A lysine on one helix of the target lay against three aromatic side chains of the starting binder, making it the most distinctive residue of the site. The target was a type II toxin-antitoxin system RelE family toxin from Shewanella, and the binder was a nanobody of 122 residues. All structures and binding changes described here were computed, and none was observed in an experiment.

Target sequence: MALSVNWSNSARRQLKAIDTKFKSAILADIDLLSNKQTTGLDICKMMKAKDTFRIRVGDYRIVFVYTRTEPKAIYIEAIGSRGDVYK

Starting binder: QVQLQESGGGLVQAGGSLRLSCAAAGRTDGIKLLGWFRQAPGKEREFVGTMIWTSGTTYYADSVKGRFIISRDNAKNTVYLQMNSLKPEDTAVYYCAAIERFLRSSGNYQYWGQGTQVTVSS

Backbone model:
Amino acid sequence: MALSVNWSNSARRQLKAIDTKFKSAILADIDLLSNKQTTGLDICKMMKAKDTFRIRVGDYRIVFVYTRTEPKAIYIEAIGSRGDVYK
Amino acid sequence: QVQLQESGGGLVQAGGSLRLSCAAAGRTDGIKLLGWFRQAPGKEREFVGTMIWTSGTTYYADSVKGRFIISRDNAKNTVYLQMNSLKPEDTAVYYCAAIERFLRSSGNYQYWGQGTQVTVSS
């Protein structure tokens, strides 16, 4: 039912460096995304990367790839503040 | 549109335990995160821990990890903070707070209870 969520090594390291309050907010949005409950999420498609999107949480951006072909999955590629993450 | 009410505060000896409750009312169907903050006199409000509403996954500040446990009673729309191995440093007013999933995602909690005093004597 829920989409699997896979993390790049870079994204794991970046998440670990984020204060726990904001980390939990980021993870709450990823949880909603994996359950396909996207109402209220600030999602934008990235123009220059195939199947690549970002979620905004305050000053943070989460870059992910969503594969629509089976098996459908979410790949978290990077997490950073505005300007630190590929557009 | 979410109302939060804390209860269960009091005086407890160091090393003791105390359980706080947070009852949620109103538009509870949209809760994304429900968590706990605390504020000691003369200090800034501090994040304690939170629960992701949909999954039940919990996260804690390092200062309380391993000692505090957040849990939930879905039938009562109530979240608990079980505080074990209490220290005088845990003395504070404890606030329950929530983030709604339908408001702009900012990481800042929008709804707050009135607070309940916890005092840990040495």

Numbering runs sequentially along each chain and follows no antibody scheme. The lysine was target K21, met by binder F37, F47 and Y109. CDR1 and CDR2 lay along the same helix, while CDR3 reached toward the target loops around T39 and G58. Each mutant was compared with the parent, meaning the best design up to that point, and every replacement was in the binder.

## Mutant 1: I52M/Y59N

With I52M/Y59N installed, the nanobody was predicted to be a far inferior binder. In the parent's CDR2, I52 rested on target L27, A28 and D31, and Y59 covered target S24 and L27. The mutant could not be placed on the target with confidence. Losing these snug contacts was a plausible cause, though the two replacements could not be separated.

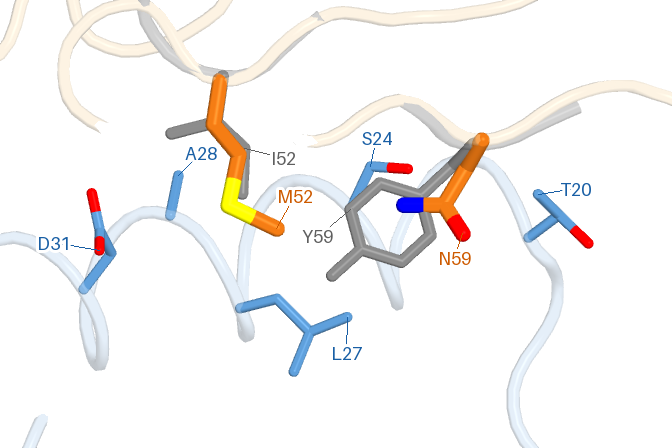
I52M/Y59N near target S24, L27, A28 and D31, with old side chains gray, new ones orange and target residues blue. Here and below, any dashes link polar atoms that lie close in one sampled model; the text goes by what most predictions agree on, which may be fewer bonds.

## Mutant 2: R101H

The binder bearing R101H was modelled to engage the target less tightly than the parent did. In CDR3, histidine kept arginine's contact with target L32 and added a hydrogen bond to the backbone of target T39. However, binder S105 lost its hydrogen bond to target D29, so the shorter side chain may have shifted the loop unfavorably.

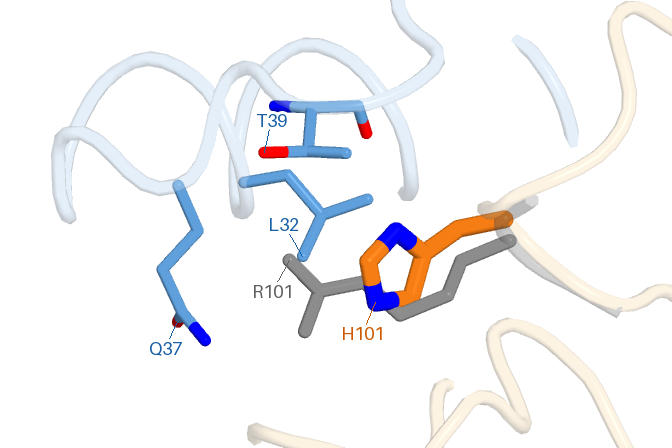
R101H beside target L32, Q37 and T39.

## Mutant 3: L33R/I52L/T54Q

With the parent as the baseline, L33R/I52L/T54Q sharply lowered predicted affinity. L33 in CDR1 had lain on target A25 and A28, I52 had packed alongside it, and T54 in CDR2 had hydrogen-bonded to target D31. No reliable binding arrangement emerged. Arginine seems ill suited to a patch of alanines, but any of the three replacements could have contributed.

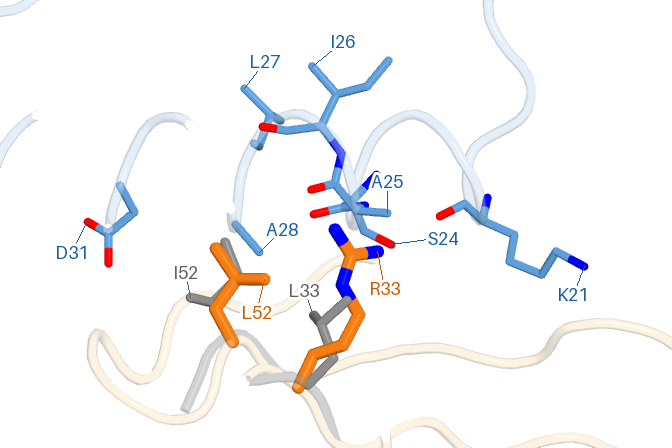
L33R and I52L, overlaid on the parent's pose, near target A25, L27, A28 and D31.

## Mutant 4: R104A/S106T/N108R

In the model, the R104A/S106T/N108R variant bound less strongly than the parent. Alanine removed a positive charge from the vicinity of target R56, which might have been expected to help. Yet neither A104 nor R108 made steady contact, T106 only grazed target G58, and binder S105 lost its bond to target D29. CDR3 seemed to have loosened overall.

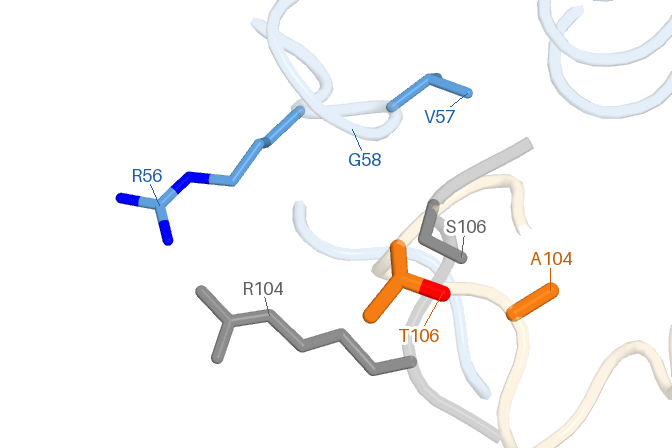
R104A and S106T near target R56, V57 and G58.

## Mutant 5: Y59T

With Y59T, the predicted association deteriorated greatly. The tyrosine had spread across target S24 and L27, and with threonine the model found no dependable pose. Both small polar residues tried here had now accompanied a large loss, suggesting that this part of the helix needed the broad ring.

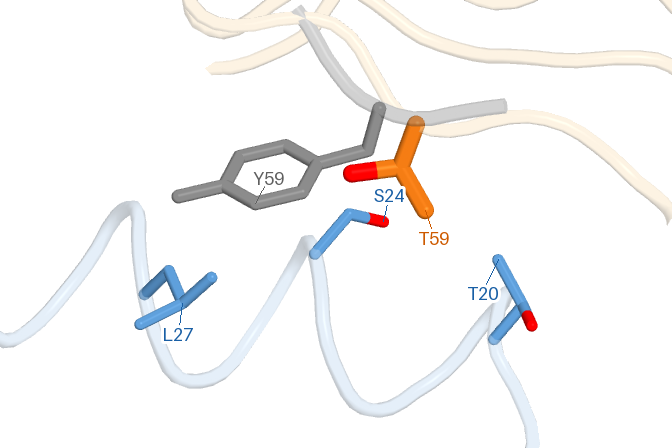
Y59T beside target T20, S24 and L27.

## Mutant 6: S105G/G107I

With S105G/G107I installed, the nanobody was predicted to be a superior binder. G105 gave up the hydrogen bond to target D29 but kept the backbone-to-backbone bond with target G58. G107 had only brushed the target, whereas isoleucine packed against its F22, A25, V57, G58 and Y60. Binder L33 also reached target S24, and binder R104 engaged target L41 and D42.

Filling a largely nonpolar hollow was a likely benefit, although glycine at 105 may also have helped the loop settle. This mutant became the parent.

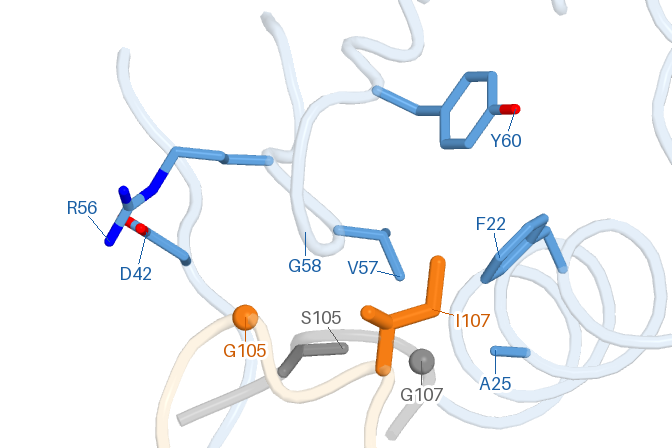
S105G/G107I among target F22, A25, V57, G58 and Y60.

## Mutant 7: T57S

The binder bearing T57S was computed to engage the target more tightly than the parent did. Neither threonine nor serine at this CDR2 position touched the target consistently, so the contacts did not explain the gain. T57S was carried forward.

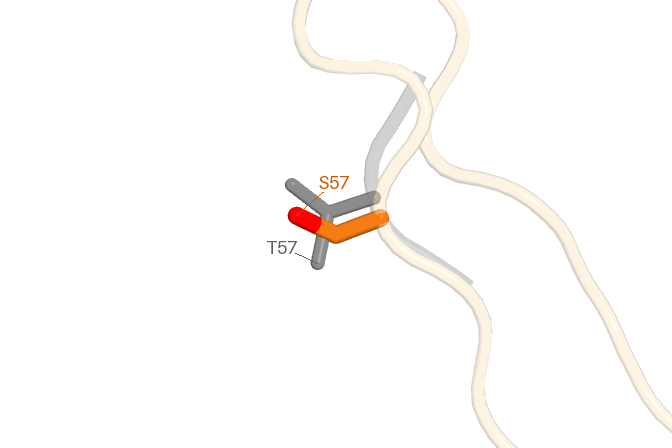
T57S, with no target residue near enough to be drawn.

## Mutant 8: I107T

Relative to the parent, I107T kept predicted affinity at about baseline. Threonine still packed on target F22, A25 and V57 but no longer reached G58 or Y60, while binder Y109 gained contact with target K21. A smaller branched side chain apparently sufficed for the hollow. The parent was retained.

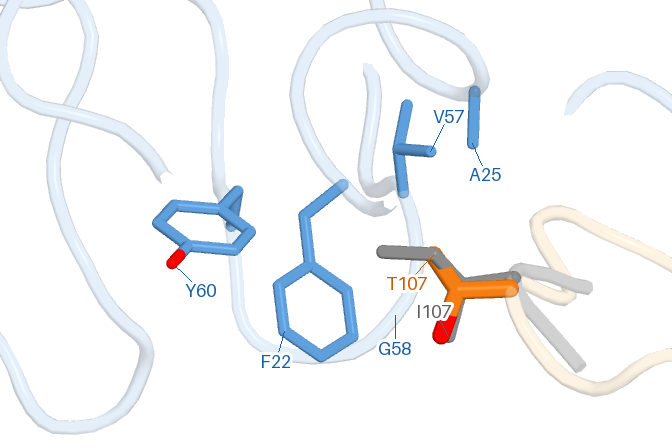
I107T facing target F22, A25, V57, G58 and Y60.

## Mutant 9: R104G

The R104G variant was predicted to bind less strongly than the parent. Arginine had lain against target G40 and formed a salt bridge with target D42. Glycine offered only a backbone hydrogen bond to G40, which suggested that a side chain lying along this target loop was valuable.

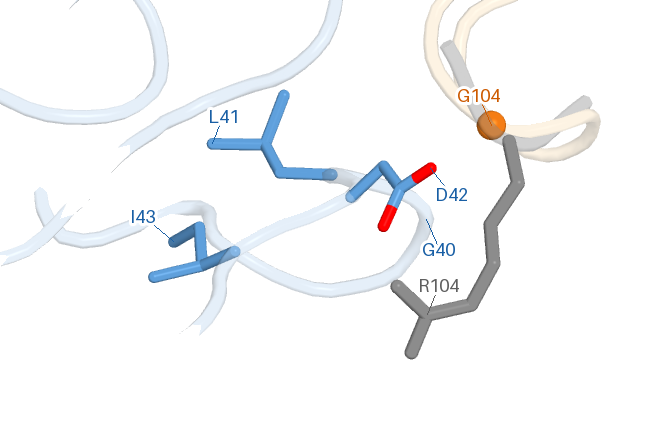
R104G beside target G40, L41 and D42.

## Mutant 10: G30A/L103A/I107T

With G30A/L103A/I107T, the modelled association improved. Position 30 in CDR1 made no steady contact before or after, and position 103 in CDR3 only skimmed target G40 with either residue. T107 again packed on target F22, A25 and V57. Binder R104 gained a backbone hydrogen bond with target G40 and Y109 met target K21, while binder L33 left target S24.

Since I107T alone had been neutral, the gain probably involved one or both alanines, perhaps through loop shape. All three replacements passed into the new parent.

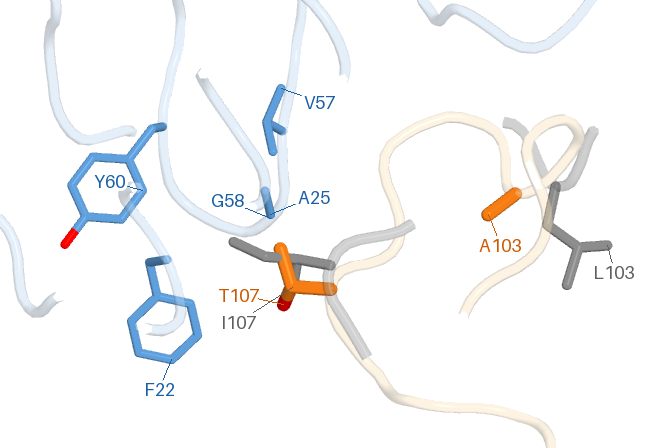
L103A and I107T, with target F22, A25, V57, G58 and Y60.

## Mutant 11: K32R/S55Q/F102L

With K32R/S55Q/F102L installed, the nanobody was predicted to be a much poorer binder. Binder R32 kept the salt bridge to target D29 and the contact with target L32, but left target A28. Q55 packed on and hydrogen-bonded to target D31, which serine had hardly reached, and L102 touched target T39 as phenylalanine had. These modest differences did not account for so large a loss.

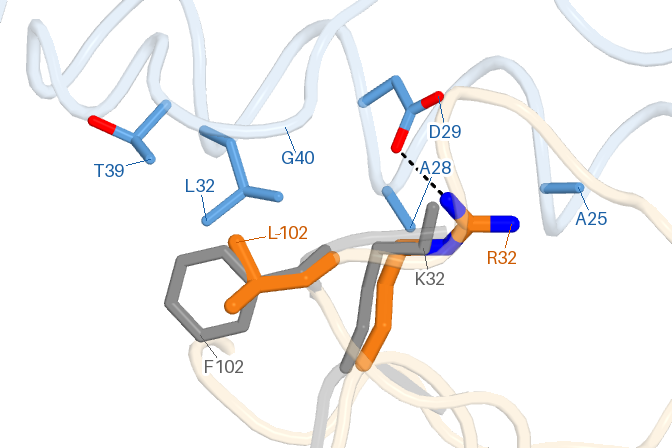
K32R and F102L near target A28, D29, L32 and T39.

## Mutant 12: R104W

The binder bearing R104W was modelled to engage the target about as tightly as the parent did. In this parent, arginine hydrogen-bonded to the backbone of target T39 and L41. Tryptophan lost those bonds, kept the backbone bond with target G40, packed on G40 and L41, and bonded through its own backbone to target R56. Ring packing seemed to compensate, so positive charge appeared dispensable here. The parent stayed.

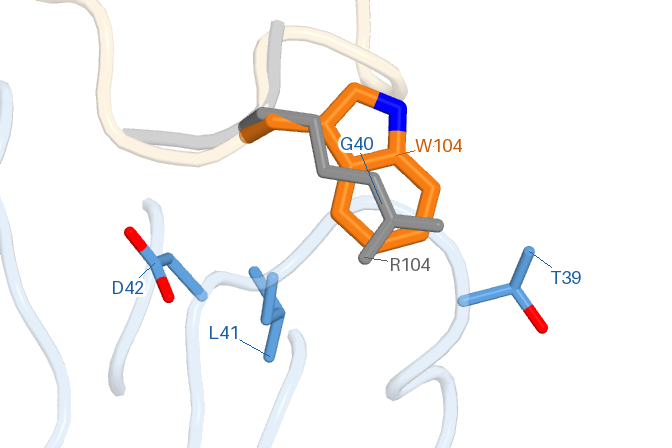
R104W along target T39, G40, L41 and D42.

## Mutant 13: S55D

Against the parent, S55D greatly lowered predicted affinity. Serine in CDR2 had sat at the edge of target D31, and the mutant had no convincing bound pose. Aspartate would bring both extra bulk and a negative charge next to that carboxylate, and either could have been costly.

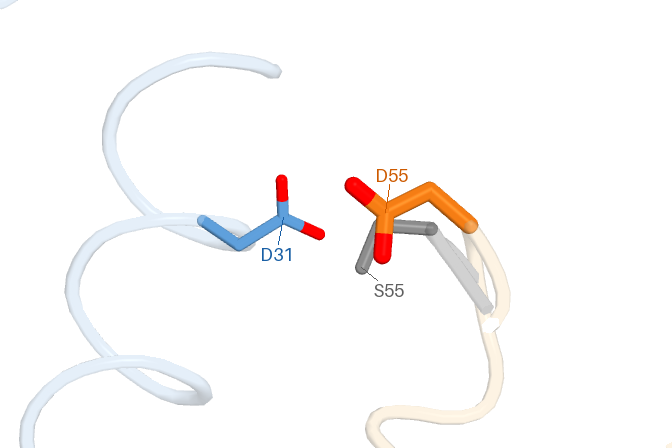
S55D, overlaid on the parent's pose, beside target D31.

## Mutant 14: F102L/R104Y

The F102L/R104Y variant was computed to bind about as strongly as the parent, and was not adopted. L102 preserved the contact with target T39. Y104 lost arginine's side-chain hydrogen bonds but, like tryptophan, lay on target G40 and kept the backbone bond to it. The apparent tolerance of leucine pointed toward K32R or S55Q as the source of the loss in mutant 11.

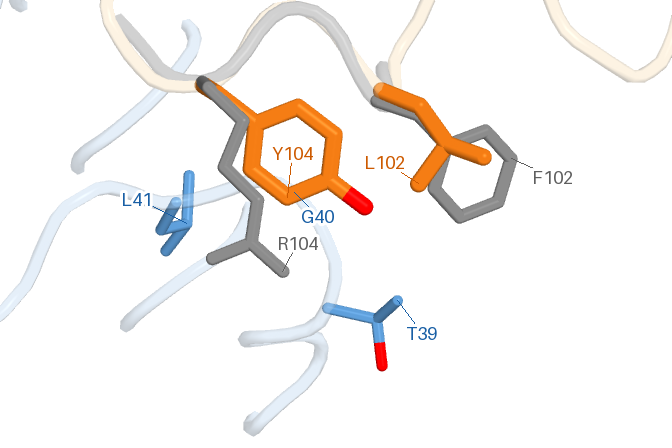
F102L/R104Y against target T39, G40 and L41.

## Mutant 15: S55I

With S55I, the predicted association deteriorated. Isoleucine packed on target D31, and the neighboring contacts shifted. Binder I52 traded target L27 for D31 and L32, and binder F47 reached target S24, while binder K32 and L33 lost target A28 and A25, respectively. Every larger residue tried at 55 had accompanied a loss, suggesting that bulk there disturbed the fit on the helix.

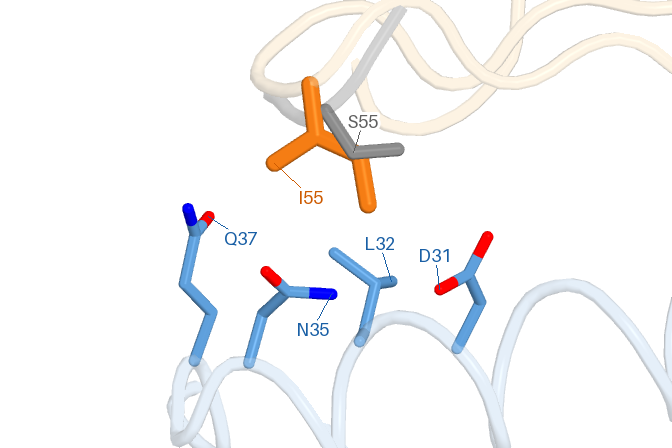
S55I near target D31, L32, N35 and Q37, with the parent overlaid on the mutant's pose.

## Mutant 16: L33N/F102T/R104L

With L33N/F102T/R104L installed, the nanobody was predicted to be an inferior binder. N33 exchanged packing on target A25 and A28 for a hydrogen bond to the backbone of target S24. T102 left target T39, and L104 only grazed target G40, D42 and R56. Binder R101 gained bonds to the backbone of target Q37 and T39, but binder K32 lost target L32 and G105 lost its bond to target G58. The new polar contacts apparently could not offset these losses, though no single replacement could be blamed.

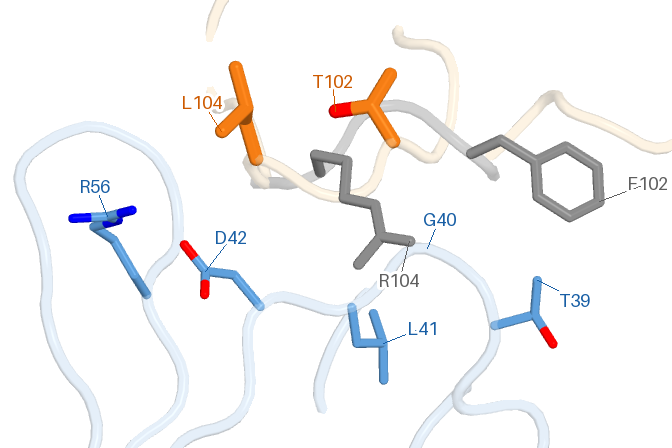
F102T and R104L near target T39, G40, L41, D42 and R56.

## What the target favored

The best design overall was mutant 10, which differed from the start by G30A/T57S/L103A/S105G/G107T. Its interface was modelled with confidence, and it was predicted to bind far better than the starting nanobody.

Final binder: QVQLQESGGGLVQAGGSLRLSCAAAGRTDAIKLLGWFRQAPGKEREFVGTMIWTSGSTYYADSVKGRFIISRDNAKNTVYLQMNSLKPEDTAVYYCAAIERFARGSTNYQYWGQGTQVTVSS

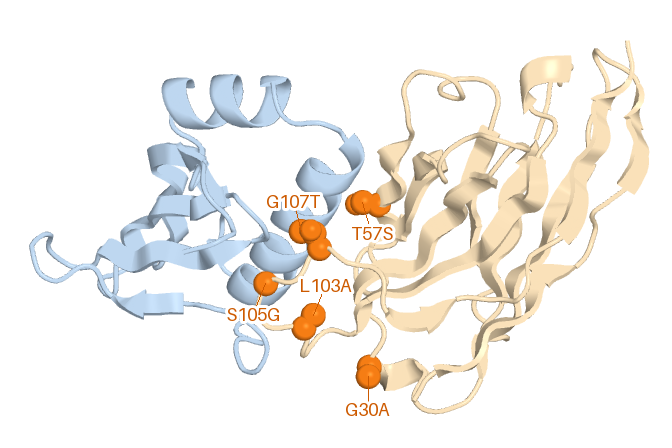
The final complex, with the target pale blue, the binder pale orange and side chains that differ from the start as orange spheres.

Along the target helix, the predictions favored nonpolar packing by binder L33 and I52 and, most clearly, the ring of Y59 over target S24 and L27. Binder K32 and T54 supplied polar partners for target D29 and D31, although these positions, like 33 and 52, were varied only in combinations. The aromatic residues around target K21 were never replaced.

In CDR3, the predictions favored a branched isoleucine or threonine at 107 against target F22, A25 and V57, together with G105 bonded to the backbone of target G58. Position 104 suited arginine or a large aromatic residue along the target's G40 loop, and 102 accepted phenylalanine or leucine against target T39. The predictions argued against shrinking Y59, placing glycine at 104 or histidine at 101, and putting a bulky or acidic residue at 55 beside target D31.